Student: The target is a DUF5615 domain-containing protein: MLPPLVADIDIAVSVIQFLRAQGVDVVAGREESWNRYEDRDILREAYAMNRFVLTHDSDFGTLAVHEGQTITGIIHLRPGNRPSSEVIANLQVLLNTEIDWTPPLIVVCESGKPPRLRRLTAIDI

The starting nanobody is: DVQLVESGGGLVQAGGSLRVSCAASGRTLSDDIVGWFRQAPGKEREFVAAIGWSRGRTYYADSVKGRFTISRDSAKNTVYLQMNSLKPEDTAVYYCAADDGGSFGDIPPTSAYDYWGQGTQVTVSS

Co-folded model of the target and the binder:
């Protein structure tokens, strides 16, 4: 089962509906007043809710990995410029894969490949 | 999966400008990170600039910040590097690179990029 999600505005309505039908808890940016939010704002909201961000956009990973923004997790679905039926098929592979969803975690889910994972190390102080 | 071809290199005098291009084929770039790297003789390949395709967010090495501008043209599936105020130290082979998602958004390391062009020579004379 997938963890609770925030769906970025680039995630299609039909994809959100599919996930909810599978029992996944999804907060959809399309249904919130987030159409003018920057990626940083979306990540901040998702972290406050202890949710993974579901997105087609590589910039979320860059904010976490390169710029050090604190996250619960990111699921990067690629490619994003495909029909929703292909995106859903990709998600079904992810749903059938046993993954340790312990935060903080980035998962890349790409058609035709096994999911790829990067665990972020907590910063020592 | 994607093929990258650089062009636009050449000889230019110090203080001059040059634009290099990277044309992608085989698939349309959509959520990729595309970067420019350079390698001078006897040195390791180093990060120059990168652009996230979907939102156009840009990243620059400190050594080129303020002088170089990376951009993209989605209709042409092409990335550009505009190089201004060129110095002899900018002399290198310039390589275009693209990730396939395995970078997890990492930007500077060469290991973040899976596809590489053959490079284009830029020579800056003093």
């Amino acid at each position: 089962m997938l963890p609770p999600l925030v769906a970025d505005i680039d995630i299609a309505v039909s994809v959100i509906q599919f996930l909810r039908a599978q029992g996944v808890d999804v907060v959809a940016g399309r249904e919130e007043s987030w159409n003018r939010y920057e990626d940083r704002d979306i990540l901040r909201e998702a972290y406050a809710m202890n949710r993974f961000v579901l997105t087609h956009d590589s910039d979320f990973g860059t904010l976490a990995v390169h710029e050090g923004q604190t996250i619960t997790g990111i699921i990067h679905l690629r490619p994003g410029n495909r029909p929703s039926s292909e995106v859903i098929a990709n998600l079904q592979v992810l749903l059938n894969t046993e993954i340790d969803w312990t935060p903080p975690l980035i998962v890349v889910c790409e058609s035709g490949k096994p999911p790829r994972l990067r665990r972020l190390t907590a910063i020592d102080i | 999966d994607v093929q990258l071809v650089e062009s636009g290199g050449g000889l230019v005098q110090a203080g001059g400008s040059l634009r290099v291009s990277c044309a992608a084929s085989g698939r349309t770039l959509s959520d990729d990170i595309v970067g420019w790297f350079r390698q001078a003789p006897g040195k390791e390949r180093e990060f120059v600039a990168a652009i996230g395709w979907s939102r156009g967010r840009t990243y620059y090495a400190d050594s080129v910040k303020g002088r170089f501008t990376i951009s993209r043209d989605s209709a042409k599936n092409t990335v550009y590097l505009q190089m201004n105020s060129l110095k002899p130290e900018d002399t290198a082979v310039y390589y275009c690179a693209a990730d396939d998602g395995g970078s997890f958004g990492d930007i500077p390391p060469t290991s973040a990029y899976d596809y590489w062009g053959q490079g284009t020579q830029v020579t800056v004379s003093s």

Tutor: All structures and binding effects here are computed, not measured.

Student: Does S54H+Y59E push the binder's affinity up or down?

Tutor: Far down, by prediction. Originally, binder S54 hydrogen-bonds to target D57, and binder Y59 rests against target T62 and H66. The variant cannot be placed reliably, so its contacts offer no explanation.

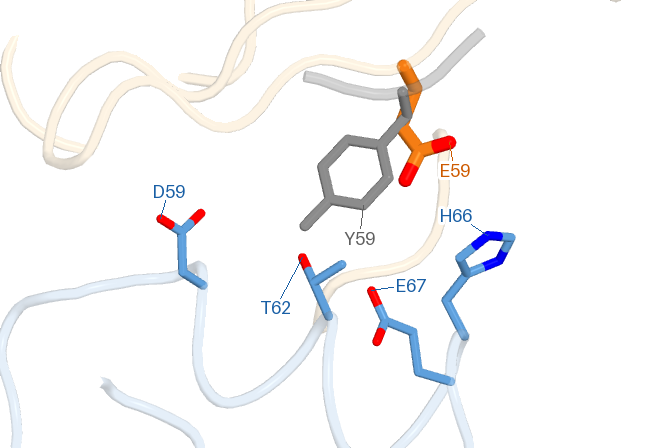
Y59E near target D59, T62, H66 and E67, with the old side chain gray, the new orange and target residues blue. Each close-up shows one of several predicted models, with close polar atoms joined by dashes; a bond that most other predictions lack is treated as absent in the text.

Student: Tell me whether I33W+D106V affects binding.

Tutor: It seems to: predicted binding weakens greatly. Binder W33 hydrogen-bonds to target S58, which isoleucine lay against, and reaches T62. But valine gives up binder D106's salt bridge to target R118 and only grazes V65. Either edit could be responsible.

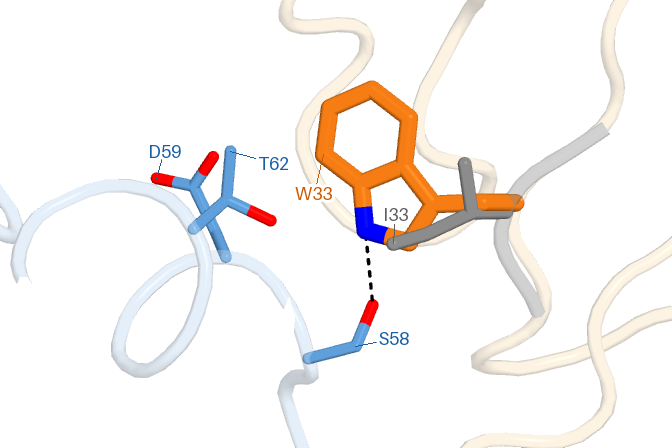
I33W beside target S58, D59 and T62.

Student: Does D32E+S54R make the binder stickier?

Tutor: Yes, stickier in the model, and this becomes the baseline. Binder E32 keeps the salt bridge to target R78. Binder R54 trades serine's hydrogen bond for a salt bridge to target D10 and packing against H56 and D57. A long, positive side chain plausibly suits this acidic patch.

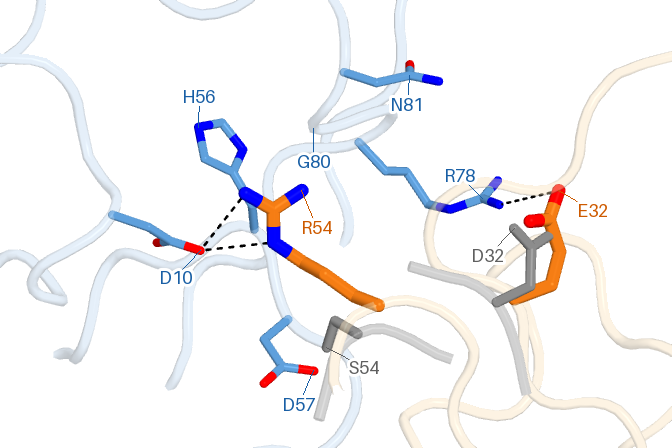
D32E+S54R with target D10, H56, D57 and R78.

Student: Which way does D106R+P109A move affinity?

Tutor: Up, by prediction, so both edits stay. Binder R106 lies against target R118, replacing a salt bridge with like charges, while position 109 has no lasting contact before or after. Binder D100 swaps a salt bridge from target R116 to R78. These contacts don't readily explain the gain.

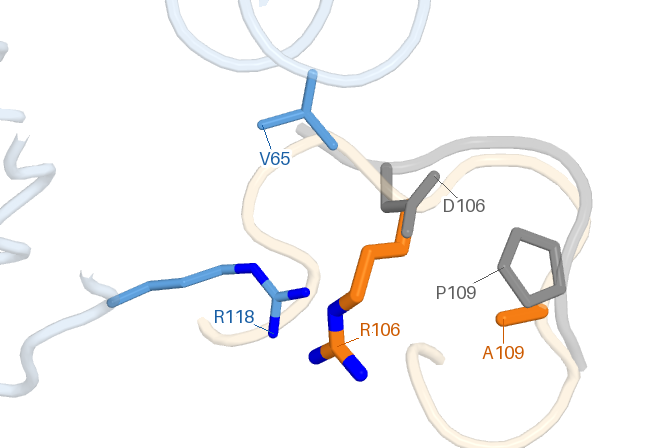
D106R+P109A with target V65 and R118.

Student: Does G101L+P108T affect binding?

Tutor: Apparently: modelled binding weakens. Binder L101 leans on target R116, which glycine only brushed, but binder T108 loses most of proline's contact with target H66. Binder Y59 also leaves H66, so reduced packing there may matter.

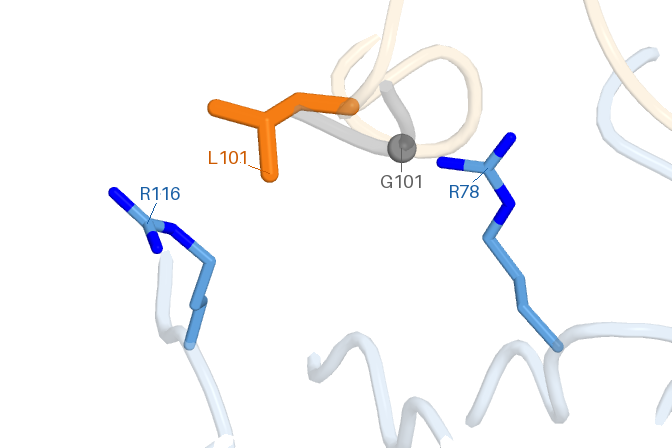
G101L near target R78 and R116.

Student: Is the binder stickier with G52L+S103G?

Tutor: Yes, it is predicted to be, and both edits join the baseline. Binder L52 fits against target D59 and T62, probably filling space glycine left empty, while position 103 still makes no lasting contact. Binder R55 also gains packing with target D59, and binder Y59 a hydrogen bond to target E67.

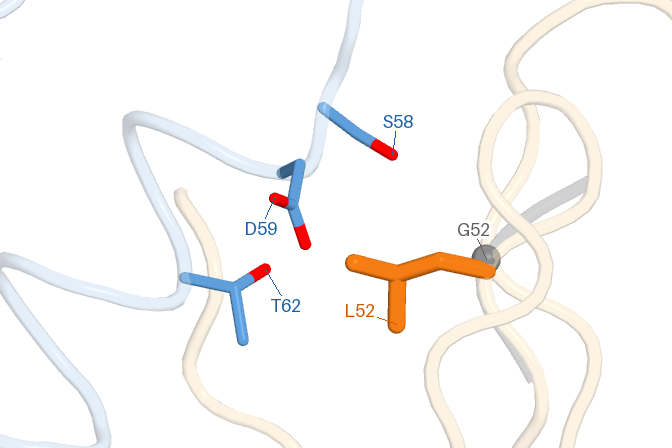
G52L beside target S58, D59 and T62.

Student: Would F104L+G105L raise or lower affinity?

Tutor: Lower it sharply, the model suggests. In the baseline, binder F104 nestles among target I106, V108, R116, L117 and R118, while binder G105 skims the neighbouring helix. The variant has no dependable structure on the target, leaving the cause uncertain.

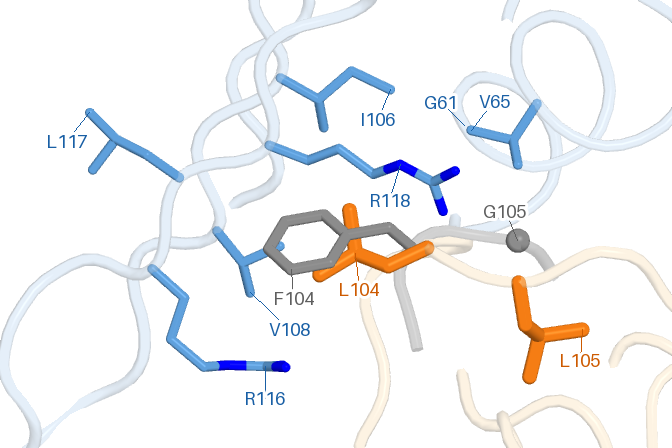
F104L+G105L with target V65, I106, V108 and R118.

Student: Tell me whether Y59V+G105Y changes binding.

Tutor: It seems to: computed binding weakens. Binder Y105 makes broad contact where glycine made little, including a hydrogen bond to target H76. However, binder V59 keeps only target H66, losing T62 and E67. More contacts at one position need not mean a better design.

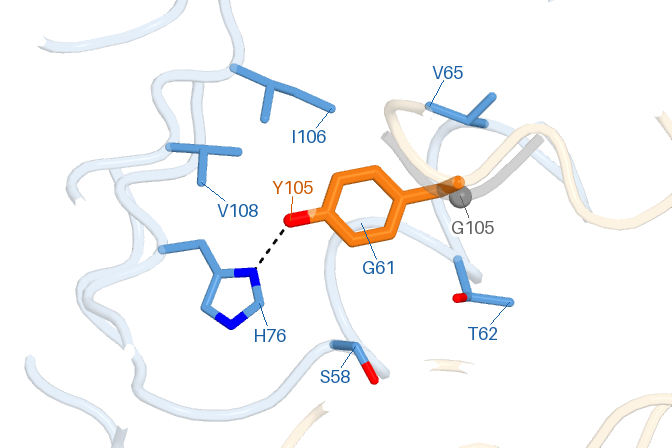
G105Y among target S58, G61, T62, V65, H76 and I106.

Student: Does F104L+R106D make it stickier?

Tutor: No, much less sticky by prediction. Binder L104 still meets target I106, V108 and R116 but loses the ring's packing with L117 and R118. Binder D106 only brushes target R118, without recovering its original salt bridge. Leucine may be too small here, though the edits aren't separated.

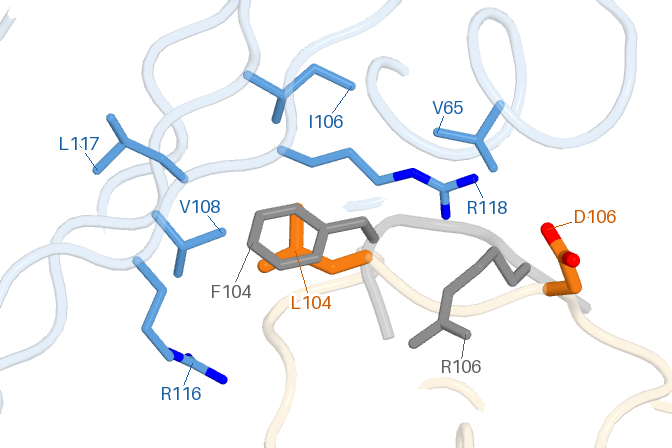
F104L+R106D with target I106, V108, R116, L117 and R118.

Student: What is your view of R54Q+Y59W: affinity up or down?

Tutor: Far down, in the model. Binder Q54 hydrogen-bonds to target H56 and S58 but forfeits the D10 salt bridge. Binder W59 keeps target T62 and H66 but loses E67. Binder R55 also loses its bridge to target D8, so poorer charge pairing may contribute.

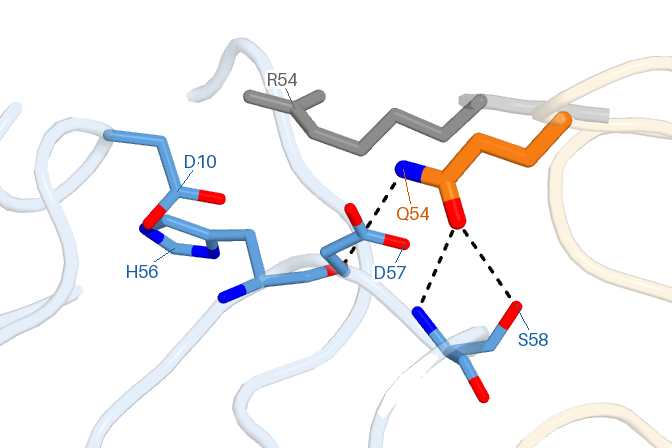
R54Q near target D10, H56, D57 and S58.

Student: Has R54N+R106Q any effect on binding?

Tutor: Seemingly a large one: predicted binding weakens. Binder N54 hydrogen-bonds to target D57 but lacks arginine's bridge to D10. Binder Q106 replaces the like-charge pairing with a hydrogen bond to target R118, which looks favorable yet doesn't rescue the variant.

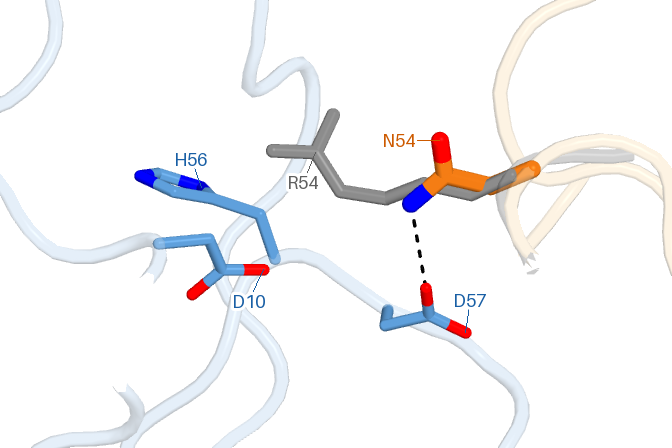
R54N near target D10, H56 and D57.

Student: Is R54S+P108D any stickier?

Tutor: No, it is computed to be far less sticky. Binder D108 touches target H66, as proline did. Binder S54 returns to hydrogen-bonding with target D57, giving up D10 and H56, and binder I107 slips off target T62.

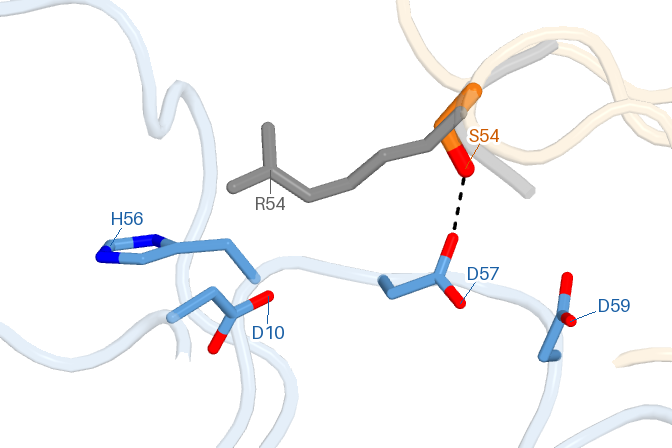
R54S with target D10, H56, D57 and D59.

Student: Does L52G+R54S send affinity up or down?

Tutor: Down, by prediction. These reversions remove leucine's packing against target D59 and T62 and arginine's bridge to target D10. The contacts that binder R55 and Y59 gained alongside L52 vanish too, suggesting that leucine helps position its neighbours.

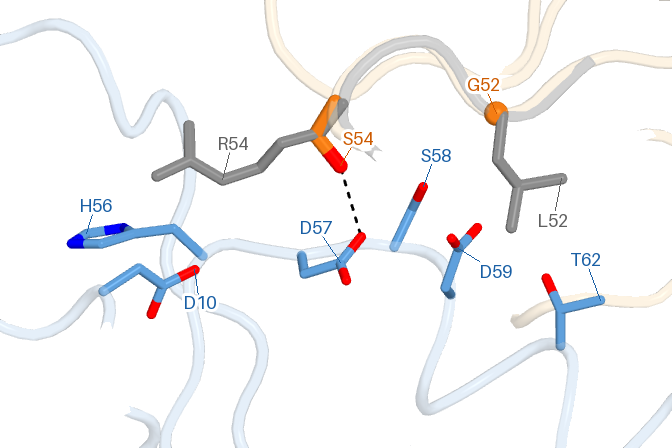
L52G+R54S with target D10, D57, D59 and T62.

Student: Tell me whether R54S+A109L alters binding.

Tutor: It appears to: modelled binding weakens greatly. Neither alanine nor leucine at binder position 109 holds any contact, while binder S54 again lacks the bridge to target D10. That points toward the missing arginine, although leucine could act indirectly.

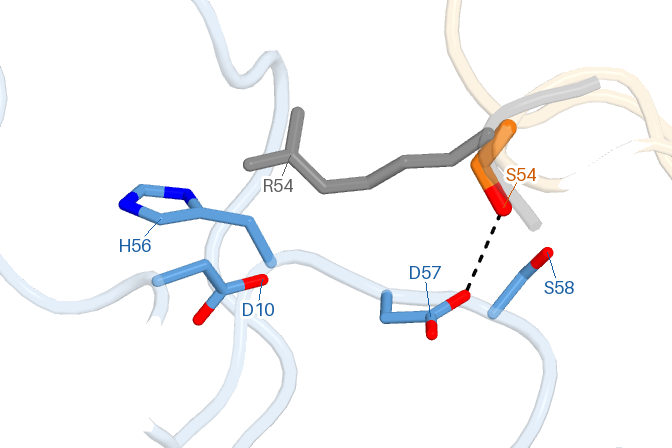
R54S beside target D10, H56, D57 and S58.

Student: Does D31N+R54L give a stickier binder?

Tutor: No, one expected to be far less sticky. The edits remove the charges behind two salt bridges, binder D31 to target R78 and binder R54 to target D10. With no trustworthy placement for the variant, that explanation stays tentative.

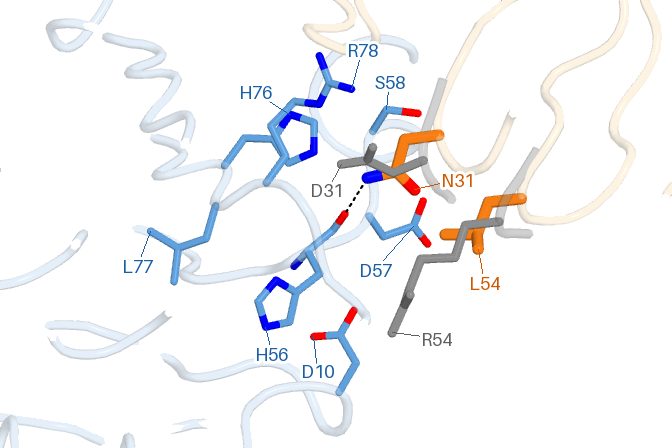
D31N+R54L with target D10, D57, H76 and R78.

Student: Where does L52S+R57T take affinity?

Tutor: Down, the predictions say. Both new side chains hydrogen-bond to target D59, but leucine's packing and binder R57's salt bridge to D59 are gone. Small polar groups may be poor substitutes for bulk and charge here.

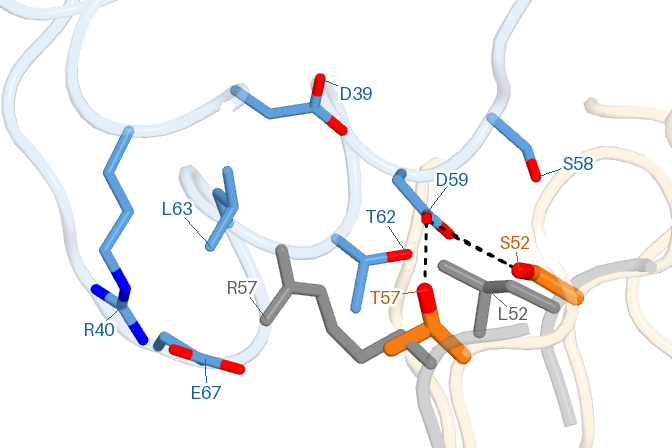
L52S+R57T near target R40, D59, T62 and L63.

Student: Does F104Y+G105I influence binding?

Tutor: It seems so: predicted binding drops steeply. Relative to phenylalanine, binder Y104 trades target R116 and L117 for G61 and V65. Binder I105, like glycine, only skims the target, and binder D100 loses its bridge to target R116. The added bulk may displace this loop.

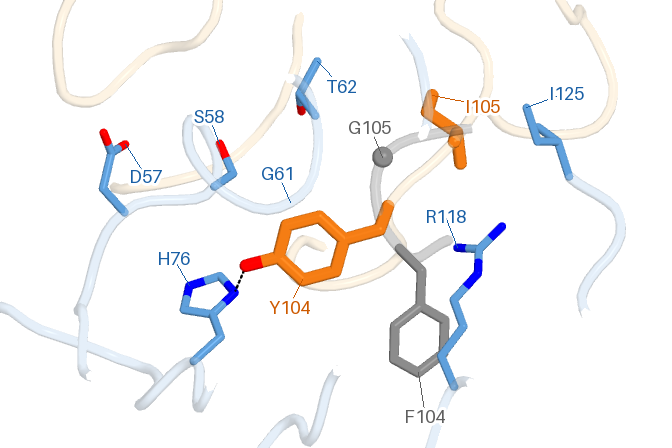
F104Y+G105I with target G61, T62, H76 and R118.

Student: Which design is best overall?

Tutor: The baseline carrying D32E+G52L+S54R+S103G+D106R+P109A, predicted to bind far better than the start: DVQLVESGGGLVQAGGSLRVSCAASGRTLSDEIVGWFRQAPGKEREFVAAILWRRGRTYYADSVKGRFTISRDSAKNTVYLQMNSLKPEDTAVYYCAADDGGGFGRIPATSAYDYWGQGTQVTVSS

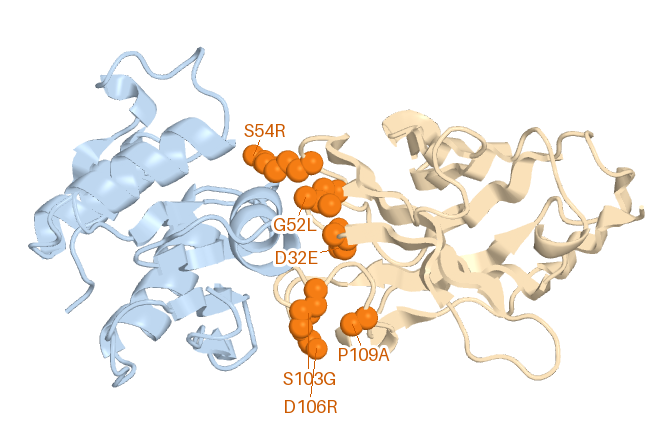
The final complex, target pale blue and binder pale orange, with side chains that differ from the start as orange spheres.

Student: What does this target want from a binder?

Tutor: The edits come in pairs, so individual roles are inferred. The predictions favor arginines at binder positions 54, 55 and 57, facing the target's acidic D8, D10, D39, D57 and D59. Acidic binder residues at 31, 32 and 100 complement target R78, K113 and R116.

For packing, they favor binder L52 against target D59 and T62, binder Y59, I107 and P108 along the target helix around H66, and binder F104 against target I106 and V108. Binder G103, R106 and A109 accompany gains without a clear structural reason.

They discourage replacing binder R54, Y59 or F104, shrinking L52, or enlarging G105: every variant that does so fares worse, even when it gains new hydrogen bonds.